Mutating a nanobody against a NIPSNAP domain

An asparagine sat at the center of this binding site, just where a helix gave way to a loop, with an amide able to both donate and accept hydrogen bonds. It belonged to the target, a NIPSNAP domain-containing protein from a Saprospiraceae bacterium, and the binder was a 114-residue nanobody. All structures and binding effects here are model predictions, and none was measured in an experiment.

Target sequence: MYIARDTFHIQFGAFKNVLPGLRAAISQNLFPAAGTKILTDFTGESYRIIIEMQFNTLAEYENMLVNGMKDPAWQAWYEGFKPHVKSSNRELLKLIEM

Starting nanobody: QVQLVESGGGLVQVGGSLRLSCVVSGSFFSNSRIGWYRQAPGKRREMVADITFRGSTKYAGSVKGRFTISRDNAKKTSYLQMNNVKPEDTGVYYCRLEGNRPYWGQGTQVTVSS

Co-folded model of the target and the binder:
């Protein structure tokens, strides 16, 4: 089990600008992975949006990267999202089963 | 906006065959696992078969060797080929798309008669 975590640092005051489009993207299954979570800061840094997705295999993750970004609906969402993003980073984590 | 529409249900004789179809609209399909579930009267909905985006399949023991799941990503469609049907196969058949959350169709009735 793998967790892909994308952290987006949003421009000051821009949460209002991005949340409606993000809600629409979720409703259209544009992040098509089980256990998808949208998070923001409770404490710590400010103005982060964190998107976590779960994948059973690296092949599923690779397919999402390659084919997901080709989807016209995904591209339309991203074009409206990225102007409000200062920076981003991505982590791919392996889940340790306890 | 995500919709799943099943078709192909109906009356089929014991030992006969039937093919169900599920067409998905309003969703990214190619990365999503899709499956078929069924519910008999008075029983819980149970998994029948599922298929990954790469075509790897799983089946419930009660249908293994008799049912075949497939998908056509270009048509955003999954098929369930039901062969050698038994009275126990009677029920409402639902397709399920696994995405960021589960999406369900309305179901199609399959009735196996002697």
């Amino acid at each position: 089990m793998y967790i892909a975590r994308d952290t987006f640092h949003i421009q000051f005051g821009a949460f209002k600008n991005v949340l409606p489009g993000l809600r629409a993207a979720i409703s259209q299954n544009l992040f098509p992975a089980a256990g998808t979570k949208i998070l923001t800061d409770f404490t710590g840094e400010s103005y982060r949006i964190i998107i976590e997705m779960q994948f059973n295999t690296l092949a599923e993750y690779e397919n999402m990267l390659v084919n997901g970004m080709k989807d016209p609906a995904w591209q339309a969402w991203y074009e409206g999202f990225k102007p409000h993003v200062k920076s981003s980073n991505r982590e791919l984590l392996k889940l340790i089963e306890m | 906006q995500v919709q799943l529409v099943e078709s192909g249900g109906g009356l089929v004789q014991v030992g006969g065959s039937l093919r169900l179809s599920c067409v998905v609209s309003g969703s990214f399909f190619s990365n999503s696992r899709i499956g078929w579930y069924r519910q008999a009267p008075g029983k819980r909905r149970e998994m029948v078969a599922d298929i990954t985006f790469r075509g790897s399949t799983k089946y419930a023991g009660s249908v293994k060797g008799r049912f075949t799941i497939s998908r056509d990503n270009a048509k955003k469609t999954s098929y369930l080929q039901m062969n050698n049907v038994k009275p126990e196969d009677t029920g409402v058949y639902y397709c399920r798309l696994e995405g960021n959350r589960p999406y369900w169709g309305q179901g199609t009735q399959v009735t196996v008669s002697s």

Numbering runs sequentially along each chain and follows no antibody scheme. The asparagine was target N29. In the starting model it hydrogen-bonded with binder S27 in CDR1 and the backbone of binder N100 in CDR3, while binder Y103 rested against it. Binder F28 and N31 in CDR1, and F53 and R54 in CDR2, met a helical stretch from target A59 to G68. Each mutant was built from the current lead, initially this starting design, and compared with it.

The first mutant combined S27L in CDR1 with G99I in CDR3, and it was predicted to bind far worse than the current lead. No reliable complex emerged. Leucine could not reproduce the serine's hydrogen bond to target N29, and isoleucine added a branched side chain where glycine had only skimmed target N29, P32, A33 and A34. Either change could have been responsible.

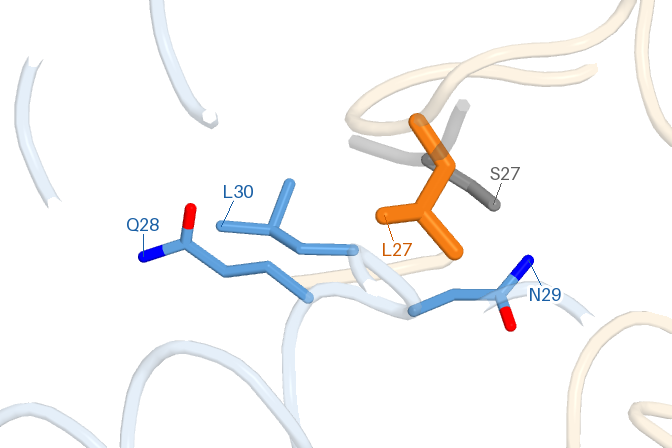
S27L overlaid on the earlier pose near target Q28, N29 and L30, with the old side chain gray, the new one orange and target residues blue. Dashes in these pictures mark polar contacts in a single prediction; the text goes by what most predictions agree on, which may be fewer bonds.

S27F alone likely disfavored complex formation. The binder's placement became uncertain, so the ring's contacts could not be read. A small hydroxyl had been exchanged for a large nonpolar group, which suggested that the spot beside target N29 suited a hydrogen-bonding partner better.

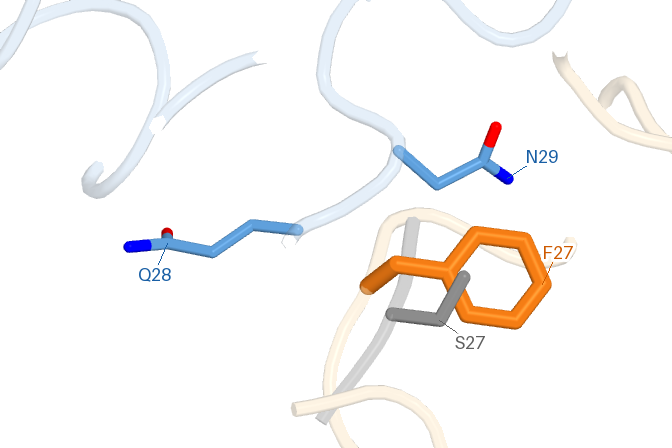
S27F beside target Q28 and N29.

With R54M in CDR2 and N100Y in CDR3 installed, the nanobody was expected to be a roughly equivalent binder. Methionine leaned on target E60, where arginine had leaned on A59. Tyrosine gave up the asparagine's hydrogen bonds to target N29 and the I26 backbone, and lay against target I26, T36, K37 and I38 instead.

The rest of the interface adjusted too. Binder S32 took over from S27 in bonding to target N29, binder F28 reached target L30, and binder V2 made a backbone hydrogen bond with target S27. Gains and losses may have cancelled, and neither mutation was kept.

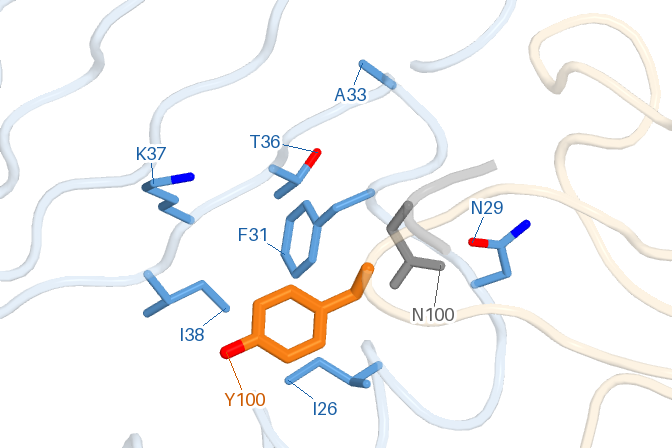
N100Y among target I26, N29, T36, K37 and I38.

Next came R54W with the CDR3 mutation Y103L, a pair computed to bind much more weakly than the current lead. The model could not settle on a pose. Tryptophan put a rigid ring system where a flexible arginine had met target A59, and leucine removed the flat aromatic face that had covered target N29. Their effects could not be separated.

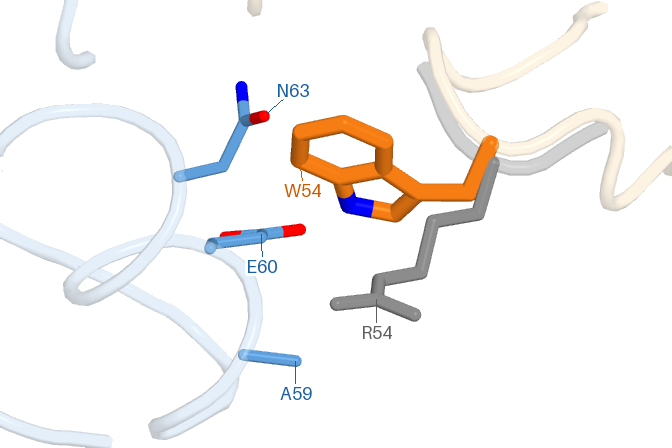
R54W superimposed on the earlier pose, with target A59, E60 and N63.

The S32F form of the binder, altered in CDR1, was predicted to grip the target far less tightly. Serine had only brushed target N29 and P32, and the mutant had no dependable docking arrangement. Whatever room lay beside those residues was probably too tight or too polar for a phenyl ring.

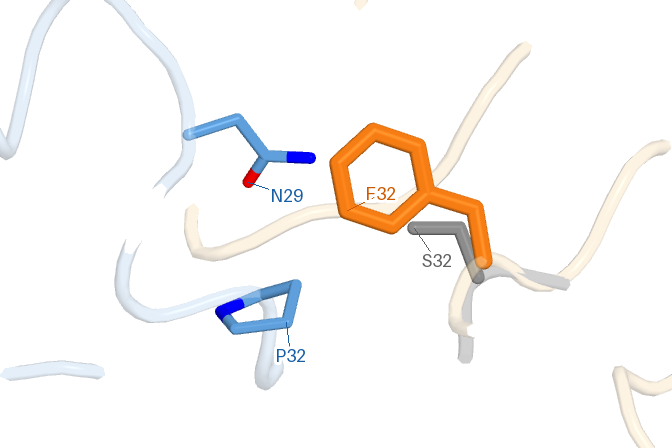
S32F placed on the earlier pose next to target N29 and P32.

With E98I and N100R introduced into CDR3, predicted affinity fell sharply, and no trustworthy pose remained. Binder E98 had made only glancing contact with target A34, whereas N100 had hydrogen-bonded to the target I26 backbone. A long arginine might have struggled to copy that bond, but the loop had also lost an acid and gained a base, so the cause stayed open.

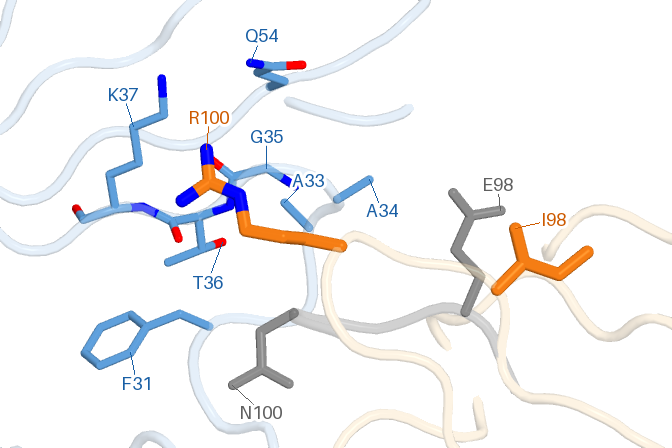
N100R and E98I overlaid on the earlier pose, near target F31, A33, A34, T36 and K37.

Pairing R33L in CDR1 with F53W in CDR2 came out far below the current lead in the predictions, without a well-defined complex. Binder R33 had no steady contact with the target, though it may have helped shape its own loop. Binder F53 had rested on target E60 and N63, and the wider tryptophan may have fitted that helix surface poorly.

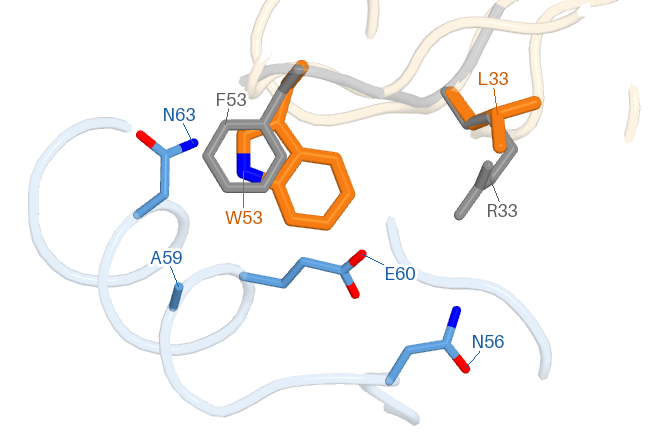
F53W and R33L superimposed on the earlier pose, with target N56, A59, E60 and N63.

N31L together with E98M likely disfavored complex formation strongly, and the binding mode was left unresolved. Binder N31 had hydrogen-bonded to target N63 and the M64 backbone while nestling against M64. Leucine is similar in size but has no polar group for either bond. That was a plausible cost, although E98M, near target A34, may have contributed.

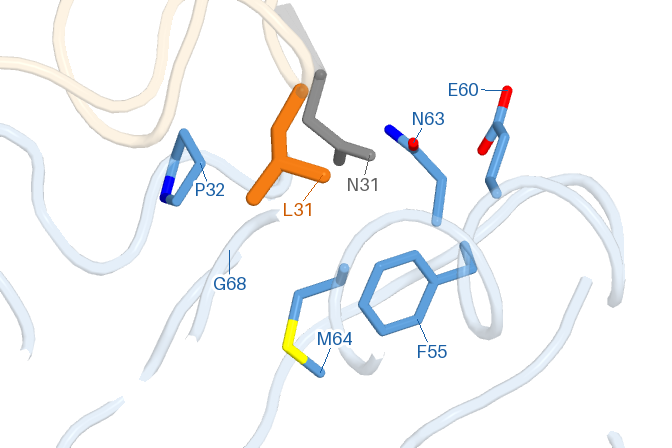
N31L among target P32, F55, E60, N63 and M64.

With only N31Y installed, the nanobody was expected to be an inferior binder. Its position on the target was again uncertain. Tyrosine can form hydrogen bonds, but its hydroxyl sits at the far end of a ring, probably too far out to replace a short amide beside target N63 and M64.

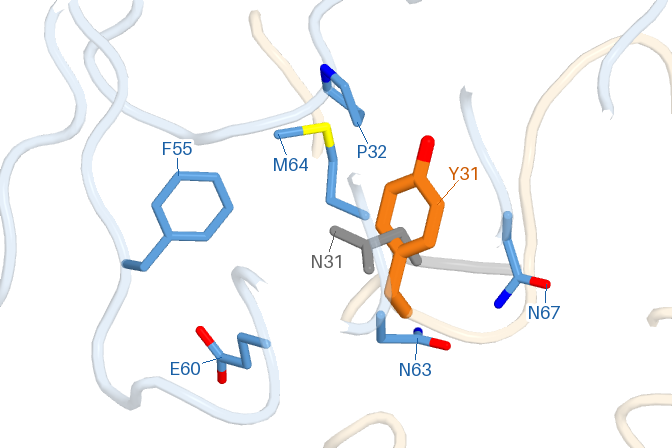
N31Y near target P32, N63, M64 and N67.

The single mutant N100F was computed to bind much more weakly than the current lead, and it yielded no convincing pose. Phenylalanine removed the amide that had bonded to the target I26 backbone. The earlier tyrosine had lost that bond too and was tolerated, so its hydroxyl or the accompanying R54M may have made the difference.

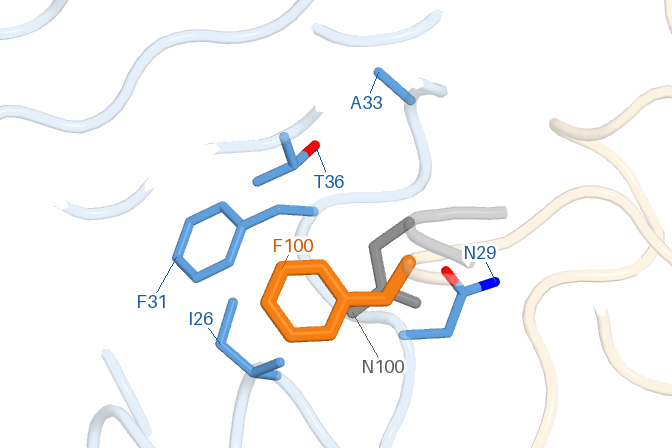
N100F laid over the earlier pose, near target I26, N29, F31, A33 and T36.

The N100W form was predicted to hold the target far more loosely. The model offered no reliable placement for it. Tryptophan does carry a hydrogen-bond donor, but within a bulky double ring that presumably could not reach the target I26 backbone as asparagine had.

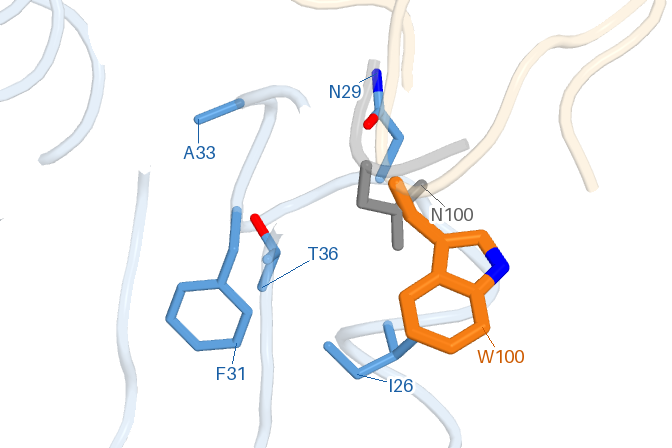
N100W overlaid on the earlier pose, with target I26, N29, F31, A33 and T36.

With N100L introduced, modelled affinity dropped steeply and the complex became ill-defined. Leucine is much closer to asparagine in size, so bulk alone seemed an unlikely explanation for the losses at this position. More probably, the bond to the target I26 backbone was valuable, and nonpolar contact did not easily repay it.

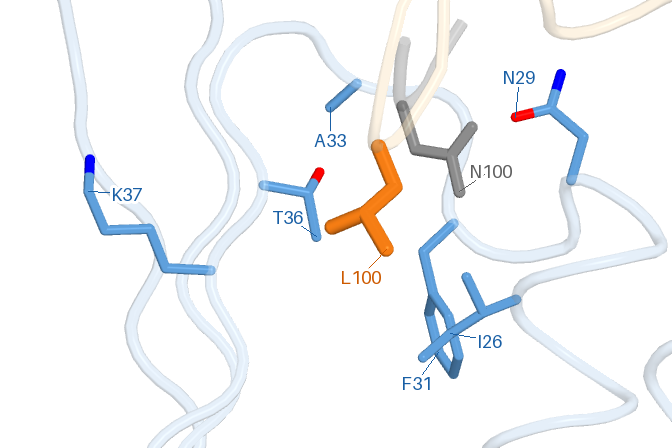
N100L near target I26, N29, F31, T36 and K37.

E98Y combined with N100L was predicted to be far worse than the current lead, with no credible pose. An aromatic ring in place of the glutamate at the edge of target A34 did not make up for the leucine. Since N100L had already fared badly alone, this mutant said little about E98Y itself.

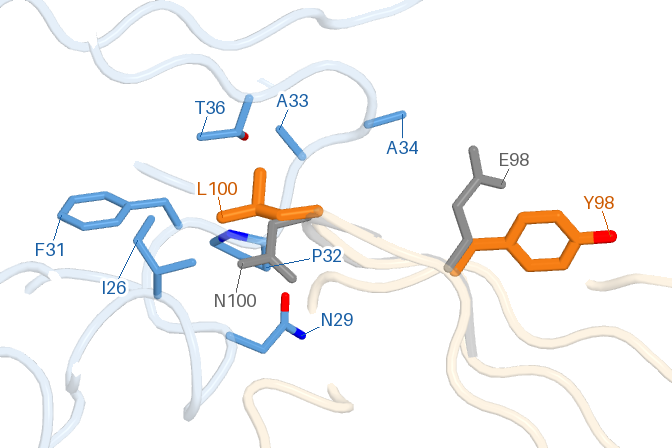
N100L and E98Y placed on the earlier pose, near target I26, N29, P32, A33 and A34.

N31S together with R54D likely favored complex formation. Serine kept the hydrogen bond to target N63 but gave up both the bond and the close contact with M64. Aspartate made no steady target contact, where arginine had touched A59. These losses did not explain the gain, and neither did simple charge pairing, since nearby target E60 is also acidic.

Both mutations were carried into the current lead. In its model, binder G99 shared a backbone hydrogen bond with target A34, and binder F28 extended to target D71.

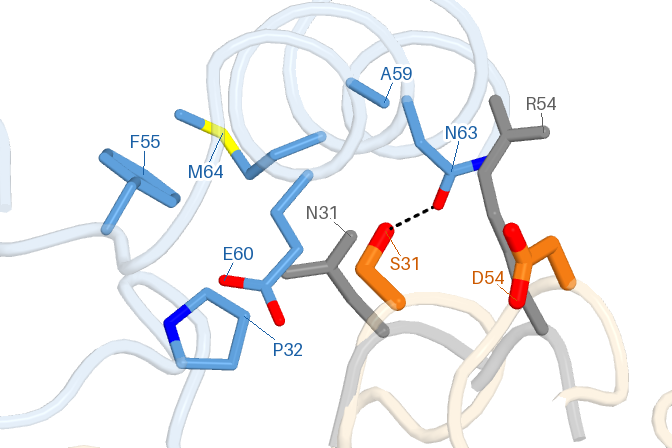
N31S and R54D, with target A59, E60, N63 and M64.

With S27G and Y103E installed, the nanobody was expected to be a far inferior binder. Glycine lost the hydrogen bond to target N29 and merely grazed Q28 and N29, while glutamate kept little of the tyrosine's contact with N29. Binder N100 settled against target I26 and gained hydrogen bonds to the L30 and F31 backbone, but binder G99 lost its bond to A34. Uncovering target N29 at both positions probably outweighed the new contacts.

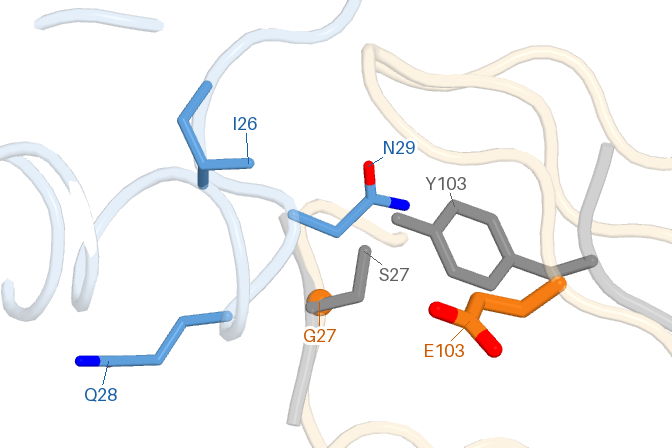
S27G and Y103E around target I26, Q28 and N29.

A mutant carrying F28L in CDR1 and G99E in CDR3 was computed to bind much more weakly than the current lead, and could not be placed with confidence. Binder F28 had lain across target P32, N67, G68 and D71, and leucine offered less surface. Glutamate added bulk and charge where glycine had bonded backbone to backbone with target A34. Crowding there was plausible, but neither mutation was tested alone.

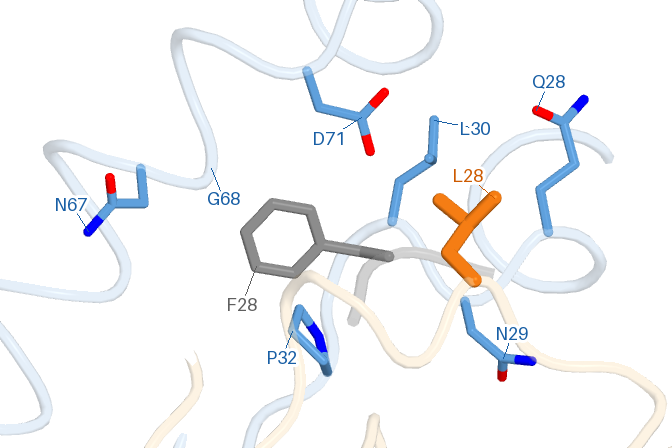
F28L near target L30, P32, N67, G68 and D71.

The form with F28I and S31N was predicted to grip the target more tightly. Isoleucine kept contact with target P32, G68 and D71, left N67, and reached L30 and W74, hydrophobic partners that suit a branched aliphatic side chain. The restored asparagine kept the bond to target N63 and recovered the M64 contact and backbone bond.

Elsewhere, the backbone of binder S30 bonded to target N63, and binder K76 in the framework formed a salt bridge with target D71. The credit could not be divided between the mutations, and both joined R54D in the current lead.

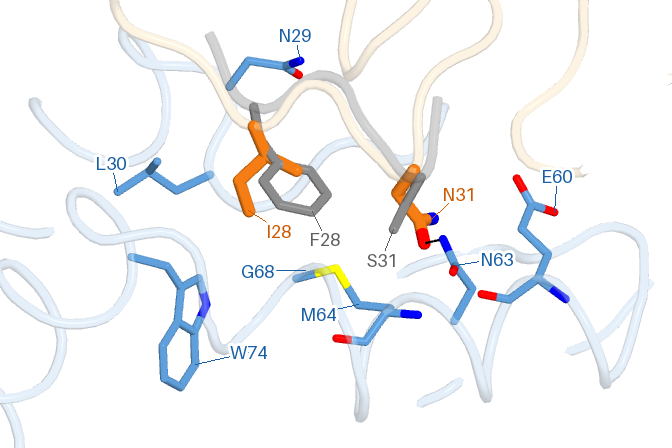
F28I and S31N, with target L30, N63, M64, G68 and W74.

With S32N introduced, predicted affinity rose. Serine had scarcely reached target N29 and P32, but asparagine hydrogen-bonded to N29 and to the P32 backbone. The backbone of binder I28 also gained a bond to target N29. A short amide appeared to have the reach that serine lacked and the polar fit that phenylalanine had missed, and the mutation was kept.

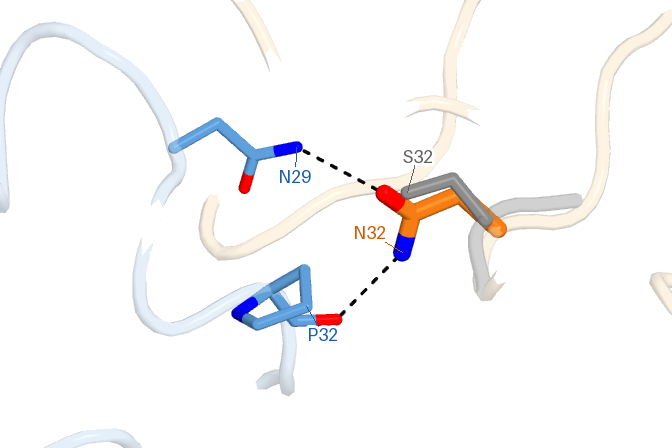
S32N beside target N29 and P32.

That mutant was the best design overall. It differed from the start by F28I, S32N and R54D, had a confidently modelled interface, and was predicted to bind far better than the starting nanobody.

Final nanobody: QVQLVESGGGLVQVGGSLRLSCVVSGSIFSNNRIGWYRQAPGKRREMVADITFDGSTKYAGSVKGRFTISRDNAKKTSYLQMNNVKPEDTGVYYCRLEGNRPYWGQGTQVTVSS

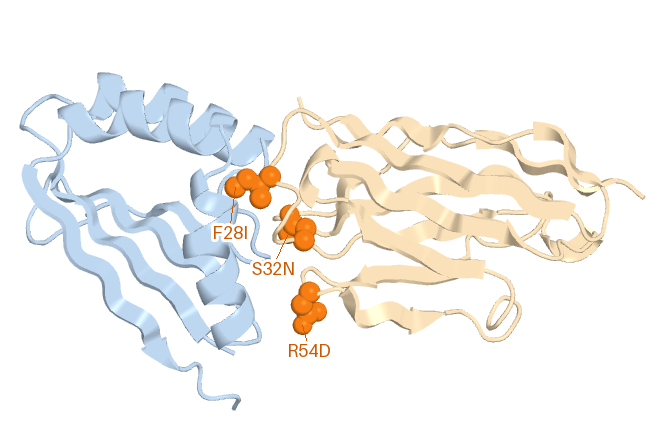
The whole final complex, with the target pale blue, the binder pale orange and side chains that differ from the start as orange spheres.

For this target, the predictions favored surrounding N29 and the neighboring backbone with compact polar residues. On the binder, that meant serine at 27 and asparagine at 32 bonding to target N29, and asparagine at 100 bonding to the target I26 backbone, with tyrosine at 103 as a cover. Binder position 31 suited a short polar side chain, asparagine or serine, facing target N63.

Hydrophobic contact was favored in specific places. The best design had isoleucine at binder 28 against target L30, P32 and W74, and phenylalanine at 53 along target A59, E60 and N63. Binder K76 paired with target D71, and aspartate at binder 54 was compatible with the gains despite having no steady contact.

The predictions argued against large or nonpolar replacements at binder 27, 31, 32 and 100, apart from a tyrosine at 100 that broke even alongside R54M. They also supported keeping G99 and Y103, though those were only ever changed in pairs. At this site, preserving hydrogen bonds and adding short-range ones was generally predicted to work better than adding bulk.